# Nanobody recognition of a Streptomyces KTSC domain-containing protein

The target, a KTSC domain-containing protein from Streptomyces: MALSVSSDREWIIRNAKGRKFVYESAAEAFGELHEYGEGAVVLTREVYRGMFRTKPVTDWQEVAPPTATPEVEG

The starting nanobody: EVQLAESGGGLVEPGGSLRLSCAASGRIGSIPEMGWGRQAPGKQRELVATITTFGKTEYVDSVKGRFTISRDNAKNTVYLQMNSLKPEDTAVYYCNALTLGDDDDYDDSWGQGTQVTVSS

Co-folded model of the target and the binder:
């Protein structure tokens, strides 16, 4: 029996009050970080994606900000 | 803490439809995953449909093609459109939310439930 096991990543912004907001990628989280004010950080972790449920694999880890903001063509 | 408020249950004939709604409230950020479970008399509660913040859905085989889950992230609300209902769908349906707590785990929250009865 082969279970389809998928490693995936979760990206969040945690604000100064500890509330967590989920993003699809580091780039999207950093693009929105300015909306959260002082003390907000971007965090990531590995998760396991099962058939119905996602479960954490690692603890939250802080993501270093990129050195330059990518330009968005529109 | 998260509070979940379900609505939309009722009595319908076989082949009928119902639309369930559930609004989540509380001091919370994003809710990574919402869903619906059901519990028939004498059985354990089972998840029947889930949806992530990003719109990825999963269904138990017995409801595929008949039930459709959707959500409105701005309202923290999840919906279950239930079509072609069968007597075996009779159960209490519970809203489910996986929220991000203070630790590294998810907090698994369930609503009070809404009865769905499919009977001729």
């Amino acid at each position: 029996m082969a279970l389809s096991v998928s490693s995936d990543r979760e990206w969040i912004i945690r604000n100064a009050k500890g509330r967590k907001f989920v993003y699809e990628s580091a780039a999207e989280a950093f693009g929105e970080l300015h909306e959260y004010g002082e003390g907000a950080v971007v965090l990531t972790r590995e998760v396991y994606r099962g058939m119905f449920r996602t479960k954490p694999v690692t603890d939250w880890q802080e993501v270093a900000p990129p050195t330059a903001t990518p330009e968005v063509e529109g | 803490e998260v509070q979940l408020a379900e609505s939309g249950g009722g009595l319908v004939e076989p082949g009928g439809s119902l639309r369930l709604s559930c609004a989540a409230s509380g001091r919370i950020g994003s809710i990574p995953e919402m869903g619906w479970g059901r519990q028939a008399p004498g059985k354990q509660r089972e998840l029947v449909a889930t949806i992530t913040t990003f719109g990825k859905t999963e269904y138990v085989d017995s409801v595929k093609g008949r039930f459709t889950i959707s959500r409105d992230n701005a309202k923290n609300t999840v919906y279950l459109q239930m079509n072609s209902l069968k007597p075996e769908d009779t159960a209490v349906y519970y809203c489910n939310a996986l929220t991000l707590g203070d630790d590294d785990d998810y907090d698994d929250s369930w609503g009070q439930g809404t009865q769905v009865t499919v009977s001729s």

The site comprises strands and loops of the target, chiefly around Glu10, Lys20 to Glu24, and Arg45 to Trp60. The nanobody meets it with all three complementarity-determining regions (CDRs) and framework residue Leu47. Numbering is sequential along each chain rather than by an antibody scheme, and every mutation is in the binder. The structures are computer models, and all binding effects are predicted from them, not measured.

1. Phe54Met is predicted to be strongly unfavorable against the starting design. In CDR2, Phe54 rests on target Val22, Tyr23 and Glu24, whereas the methionine variant finds no reliable binding position. A flexible chain may be a poor substitute for a flat ring on this surface.

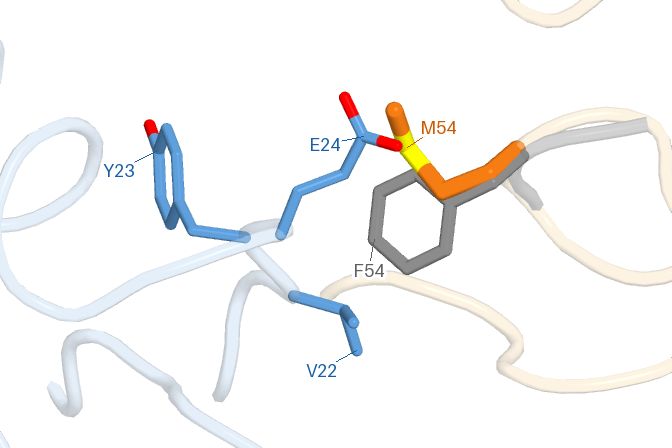
Phe54Met, overlaid on the earlier pose beside Val22, Tyr23 and Glu24, with the old side chain gray, the new one orange and target residues blue. Each close-up shows one of several predicted models, with close polar atoms joined by dashes; a bond that most other predictions lack is treated as absent in the text.

2. Tested in silico, Tyr106Leu looks like a large downgrade. Tyr106, in CDR3, hydrogen-bonds to target Glu10 and lies against Glu10, Thr54, Lys55 and Pro56. Leucine has neither ring nor hydroxyl, and either loss could explain why the complex no longer models convincingly.

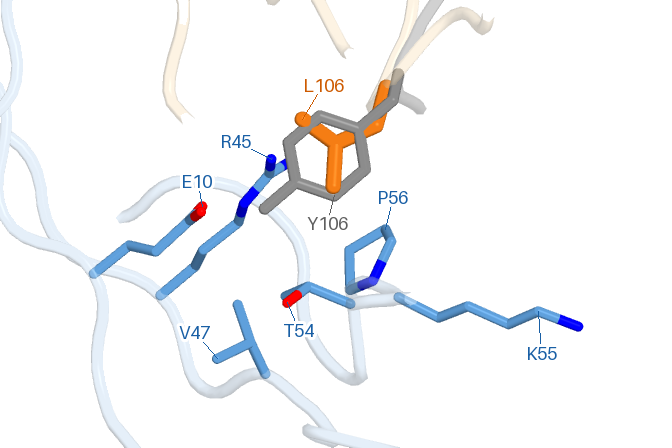
Tyr106Leu with target Glu10, Arg45, Val47 and Thr54 to Pro56.

3. Introducing Glu33Ile, Lys56Ile and Asp104Ser increases predicted affinity, giving a new best design so far. In CDR3, Ser104 keeps the backbone hydrogen bond to target Arg45 and replaces a like-charge encounter with target Asp59 by a hydrogen bond. Position 33 in CDR1 only grazes the target before and after, and position 56 in CDR2 makes no lasting contact. Relief of repulsion is plausible, but no mutation can be credited individually.

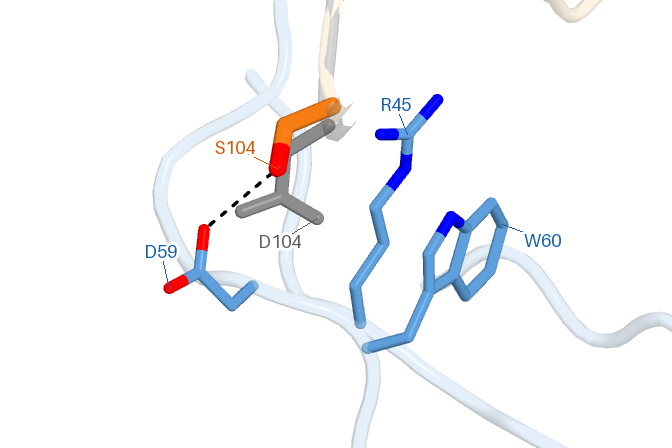
Asp104Ser with target Arg45, Asp59 and Trp60.

4. Together, Phe54Leu, Leu98Ile and Gly101Met are computed to be highly unfavorable. No dependable pose emerges. The variant removes the ring at 54, reshapes a CDR3 side chain lying against target Arg53, and adds bulk where the glycine backbone bonds to target Lys20. Any of these could be responsible.

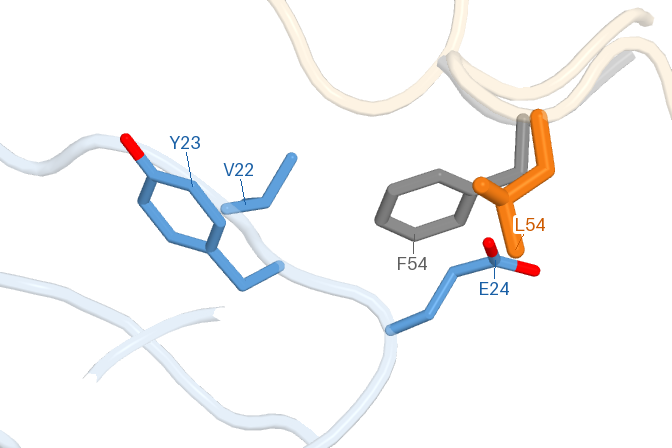
Phe54Leu, overlaid on the earlier pose beside target Val22, Tyr23 and Glu24.

5. In modelling, Ser30Phe, Glu58Asp and Ser104Gly amount to a major downgrade. Previously, Ser30 in CDR1 hydrogen-bonds to the target backbone at Lys20 and Val22, Glu58 in CDR2 touches target Met51 and Phe52, and Ser104 bonds to target Arg45 and Asp59. The variant cannot be placed with confidence, so the cause stays unresolved.

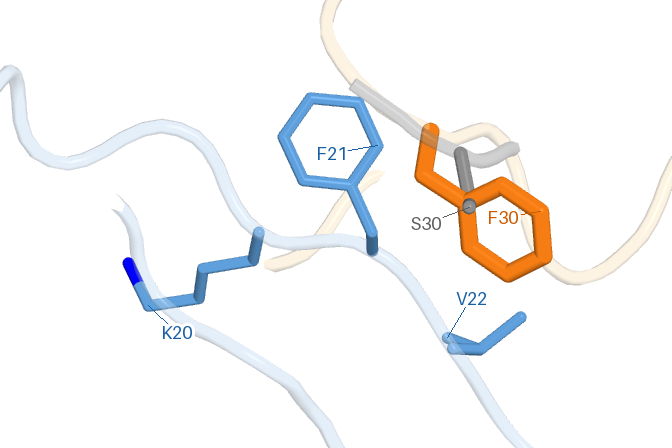
Ser30Phe, overlaid on the earlier pose beside target Lys20, Phe21 and Val22.

6. Introducing Phe54Tyr sharply decreases predicted affinity. The ring that covers target Val22 to Glu24 is retained, yet the binding position becomes uncertain. Aromaticity alone is apparently insufficient, and the added hydroxyl may be hard to accommodate.

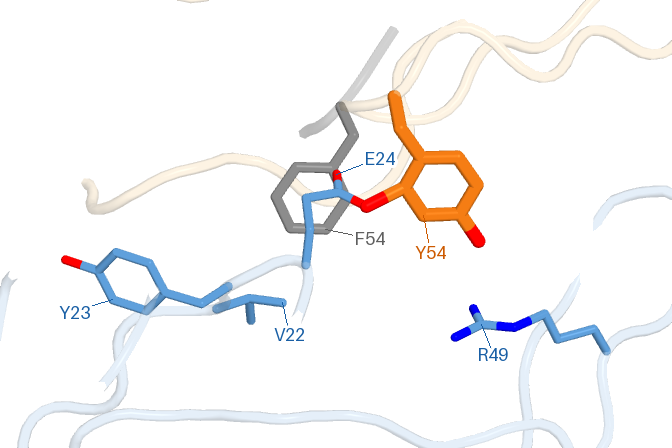
Phe54Tyr with target Val22, Tyr23, Glu24 and Arg49.

7. The combination of Ile33Leu, Thr53Ile and Phe54Pro is predicted to be very unfavorable. Ile33 has only glancing contacts, but binder Thr53 and Phe54 both lean on target Val22. The variant has no credible pose. Losing Phe54 could suffice, as earlier substitutions suggest, although proline may also distort CDR2.

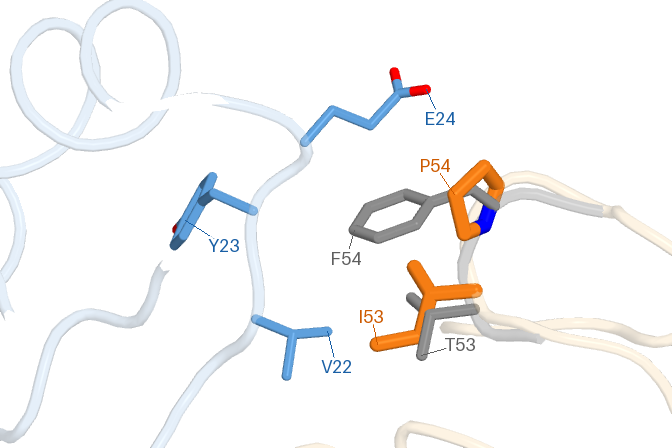
Phe54Pro and Thr53Ile, overlaid on the earlier pose beside target Val22, Tyr23 and Glu24.

8. Checked computationally, Gly29Phe, Ile33Tyr and Asp108Ser look like a steep downgrade. Large rings enter CDR1 where the old residues only brush the target, near Arg19 to Phe21 and near Phe52 and Thr54. CDR3 also gives up the carboxylate that pairs with target Arg53. Without a trustworthy pose, crowding and charge loss cannot be told apart.

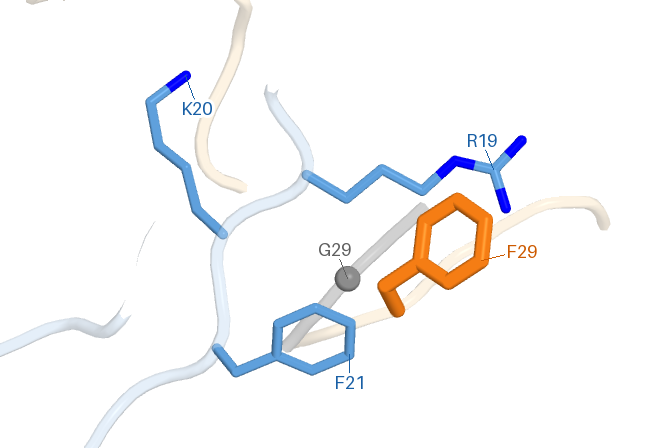
Gly29Phe with target Arg19, Lys20 and Phe21.

9. Introducing Pro32Val raises predicted affinity, and this variant becomes the best design so far. Both residues sit against target Val22, but the surrounding CDR1 contacts shift. Gly29 gains a backbone-to-backbone hydrogen bond with Val22, and Ile33 settles against target Arg53. Ser30 releases target Phe21 and Val22 and bonds differently to the Lys20 backbone. Removing proline's constraint probably lets the loop fit the target strand better.

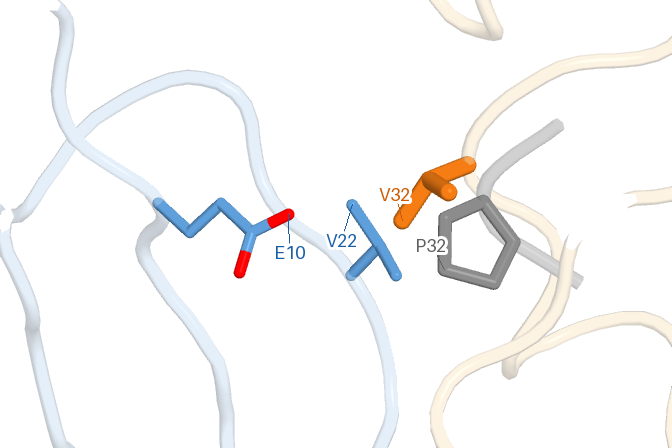
Pro32Val with target Glu10 and Val22.

10. Tyr106Phe is predicted to be markedly unfavorable. In the best design so far, Tyr106 hydrogen-bonds to target Glu10, Arg45 and Thr54 and packs against Pro56. Phenylalanine only skims these residues, and Ile33 loses its contact with Arg53. Together with the leucine result, this suggests that the hydroxyl holds the ring in a polar niche.

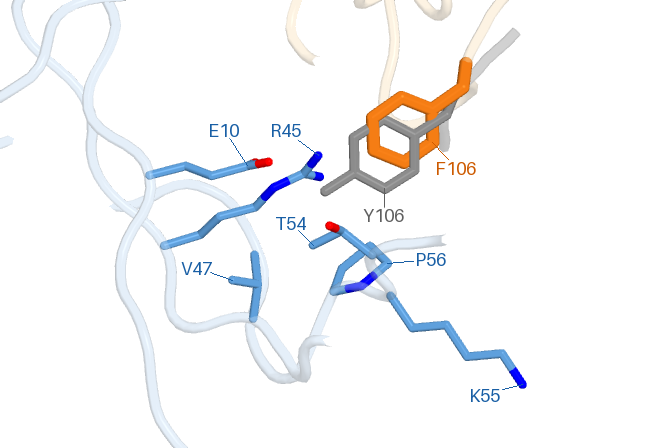
Tyr106Phe with target Glu10, Arg45, Val47 and Thr54 to Pro56.

11. In silico, Arg27Leu looks about even and is not carried forward. Arg27, in CDR1, lies against target Arg19 despite their like charges. Leucine keeps that contact, removes the repulsion and reaches target Phe21. The contacts do not explain why no gain follows.

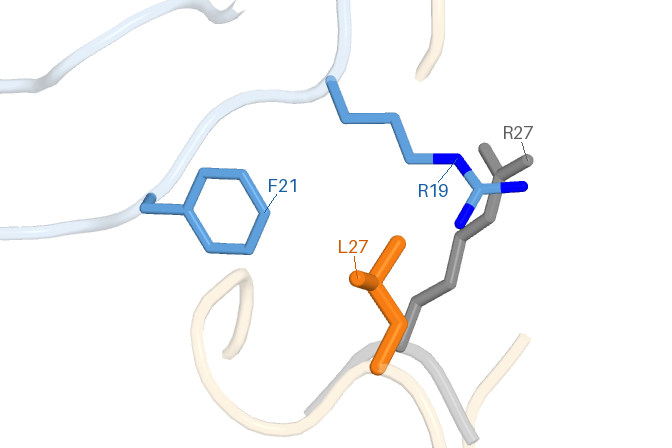
Arg27Leu with target Arg19 and Phe21.

12. Introducing Arg27Gly, Leu98Met and Asp108Arg lowers predicted affinity. Gly27 scarcely reaches target Arg19, Met98 leaves target Arg53, and the charge reversal at 108 removes the salt bridge to that arginine. Binder Ile33 and Asn96 also lose Arg53, and Tyr106 loses its bond to target Thr54. Glu58 gains a bond to the target Phe52 backbone, but the disruption around Arg53 probably outweighs it.

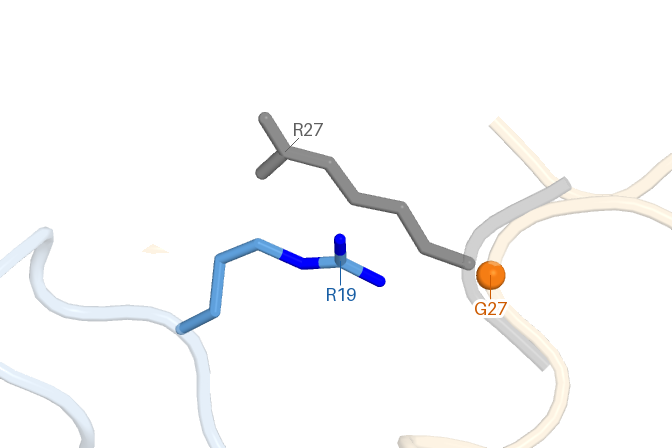
Arg27Gly with target Arg19.

13. Jointly, Gly29Arg, Ile33Ser and Asp102Glu are computed to be strongly unfavorable. Arg29 keeps the backbone bond to target Val22 and adds contact with Phe21. However, Ser33 no longer reaches target Arg53, and Glu102 in CDR3 loses the backbone bond to target Lys20. Asn96 and Leu98 also part from Arg53, and Tyr106 loses its Thr54 bond, suggesting a widely loosened interface.

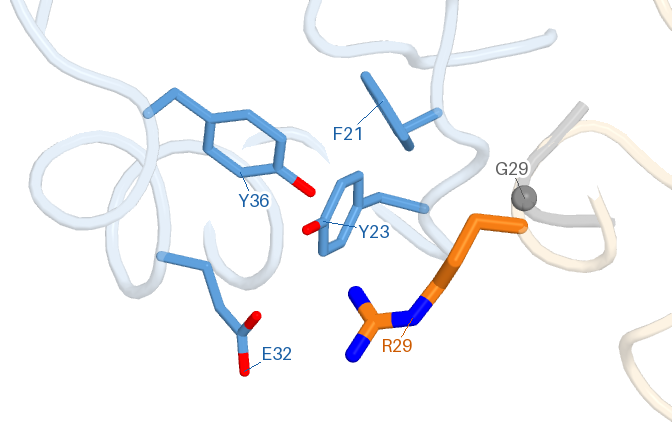
Gly29Arg with target Phe21, Tyr23, Glu32 and Tyr36.

14. When modelled, Phe54Ile, Asn96Ser and Ser104His look like a severe downgrade. They alter the ring over target Val22 to Glu24, a CDR3 hydrogen bond to Arg53, and the residue whose backbone meets Arg45. No reliable pose results, as with every other replacement of Phe54, although the accompanying mutations may contribute.

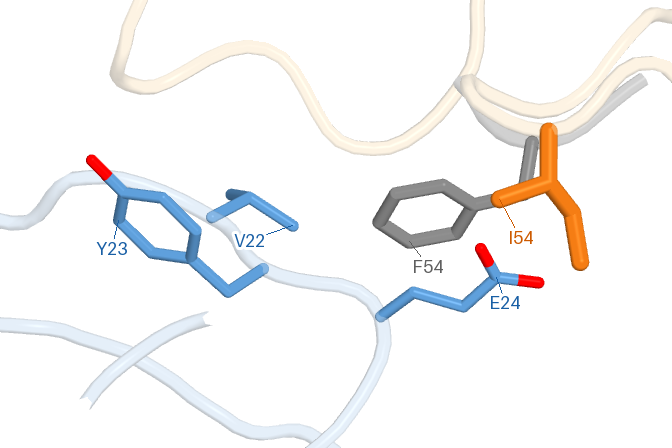
Phe54Ile, overlaid on the earlier pose beside target Val22, Tyr23 and Glu24.

15. Introducing Gly29Phe, Ile33Tyr and Ile56Arg greatly decreases predicted affinity. Phe29 keeps the Val22 backbone bond and adds contact with target Phe21, while Arg56 forms a new salt bridge with target Asp8. Yet Tyr33 and Asn96 lose target Arg53, and Glu58 leaves Met51 and Phe52. The new contacts apparently cannot compensate for those lost along this target loop.

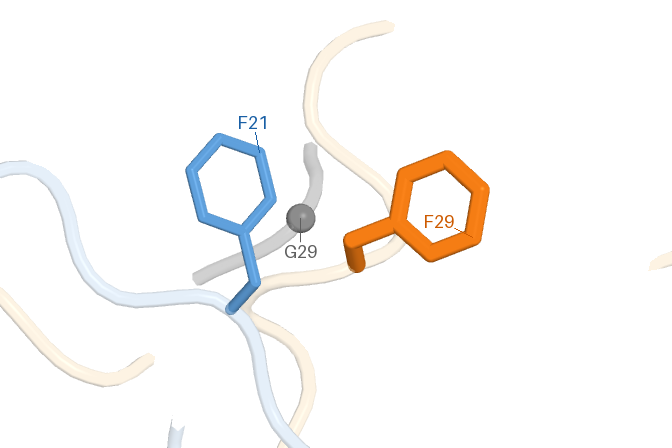
Gly29Phe with target Phe21.

16. The set Thr50Ile, Ser104Asp and Asp108Ser is predicted to be highly unfavorable. In CDR2, position 50 shifts from target Phe52 to Met51, and Glu58 also loses Phe52. Asp104 trades the backbone bond to target Arg45 for a salt bridge with Lys20 and a hydrogen bond to Trp60. Ser108 cannot pair with target Arg53, which Ile33 and Asn96 also release. A weakened hold on Phe52 and Arg53 is a likely cause.

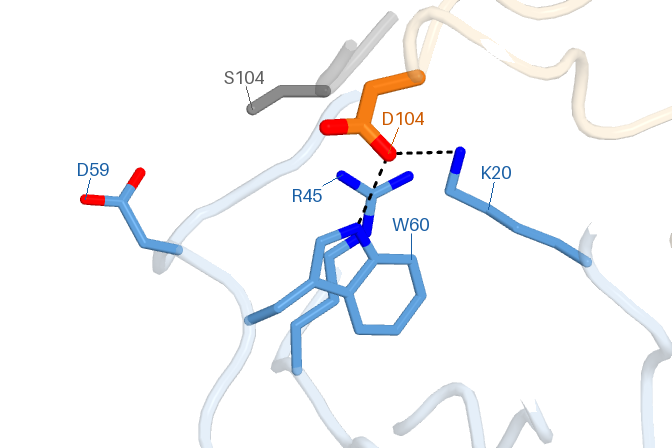
Ser104Asp with target Lys20, Arg45, Asp59 and Trp60.

17. Checked in silico, Glu58Gly looks like an upgrade and is kept. Glycine gives up most of the glutamate's contact with target Met51 and Phe52. Elsewhere, Ile56 now rests on target Arg49, and Asp105 forms a salt bridge with Arg45 and touches Pro56. Leu100 leaves target Trp60, and Ser104 loses its Arg45 bond. Removing a charged side chain beside hydrophobic residues may let the nanobody seat more favorably.

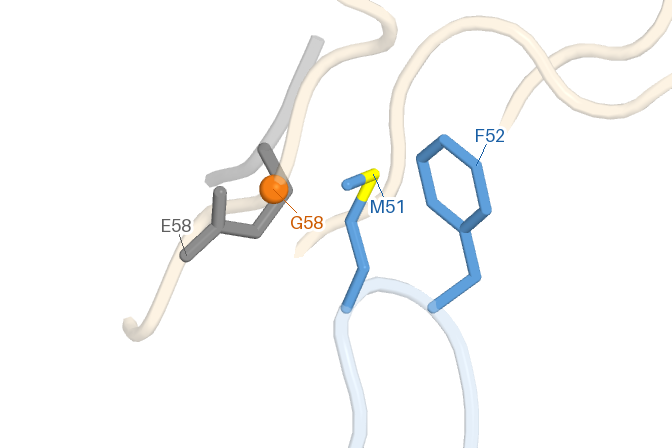
Glu58Gly with target Met51 and Phe52.

Variant 17 is the best design overall. It carries Pro32Val, Glu33Ile, Lys56Ile, Glu58Gly and Asp104Ser, and is predicted to bind far better than the starting nanobody, with a confidently modelled interface.

Its sequence: EVQLAESGGGLVEPGGSLRLSCAASGRIGSIVIMGWGRQAPGKQRELVATITTFGITGYVDSVKGRFTISRDNAKNTVYLQMNSLKPEDTAVYYCNALTLGDDSDYDDSWGQGTQVTVSS

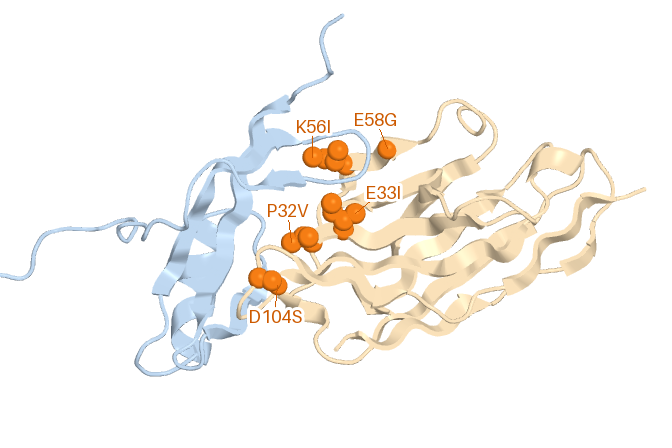
The final complex, with the target pale blue, the binder pale orange and side chains that differ from the start as orange spheres.

The predictions favor a binder with phenylalanine at 54, over target Val22 to Glu24, and tyrosine at 106, hydrogen-bonded among target Glu10, Arg45 and Thr54. Even exchanging phenylalanine and tyrosine is costly at either position. Along the target strand, they favor valine over proline at 32, in a design with backbone bonds from Gly29 to Val22 and from Gly101 and Asp102 to Lys20.

Around the target loop, the preferred design keeps Leu47 and Thr50 against Phe52, with glycine rather than glutamate at 58. It surrounds Arg53 with the hydrophobic Ile33 and Leu98, the polar Asn96 and the acidic Asp108, while Asp105 pairs with Arg45. Evidence for these Arg53 partners, and for a small neutral residue at 104, comes only from combined mutations. Position 27 tolerates arginine or leucine. The models argue against replacing Phe54 or Tyr106, and against gaining new contacts at the expense of those around Arg53.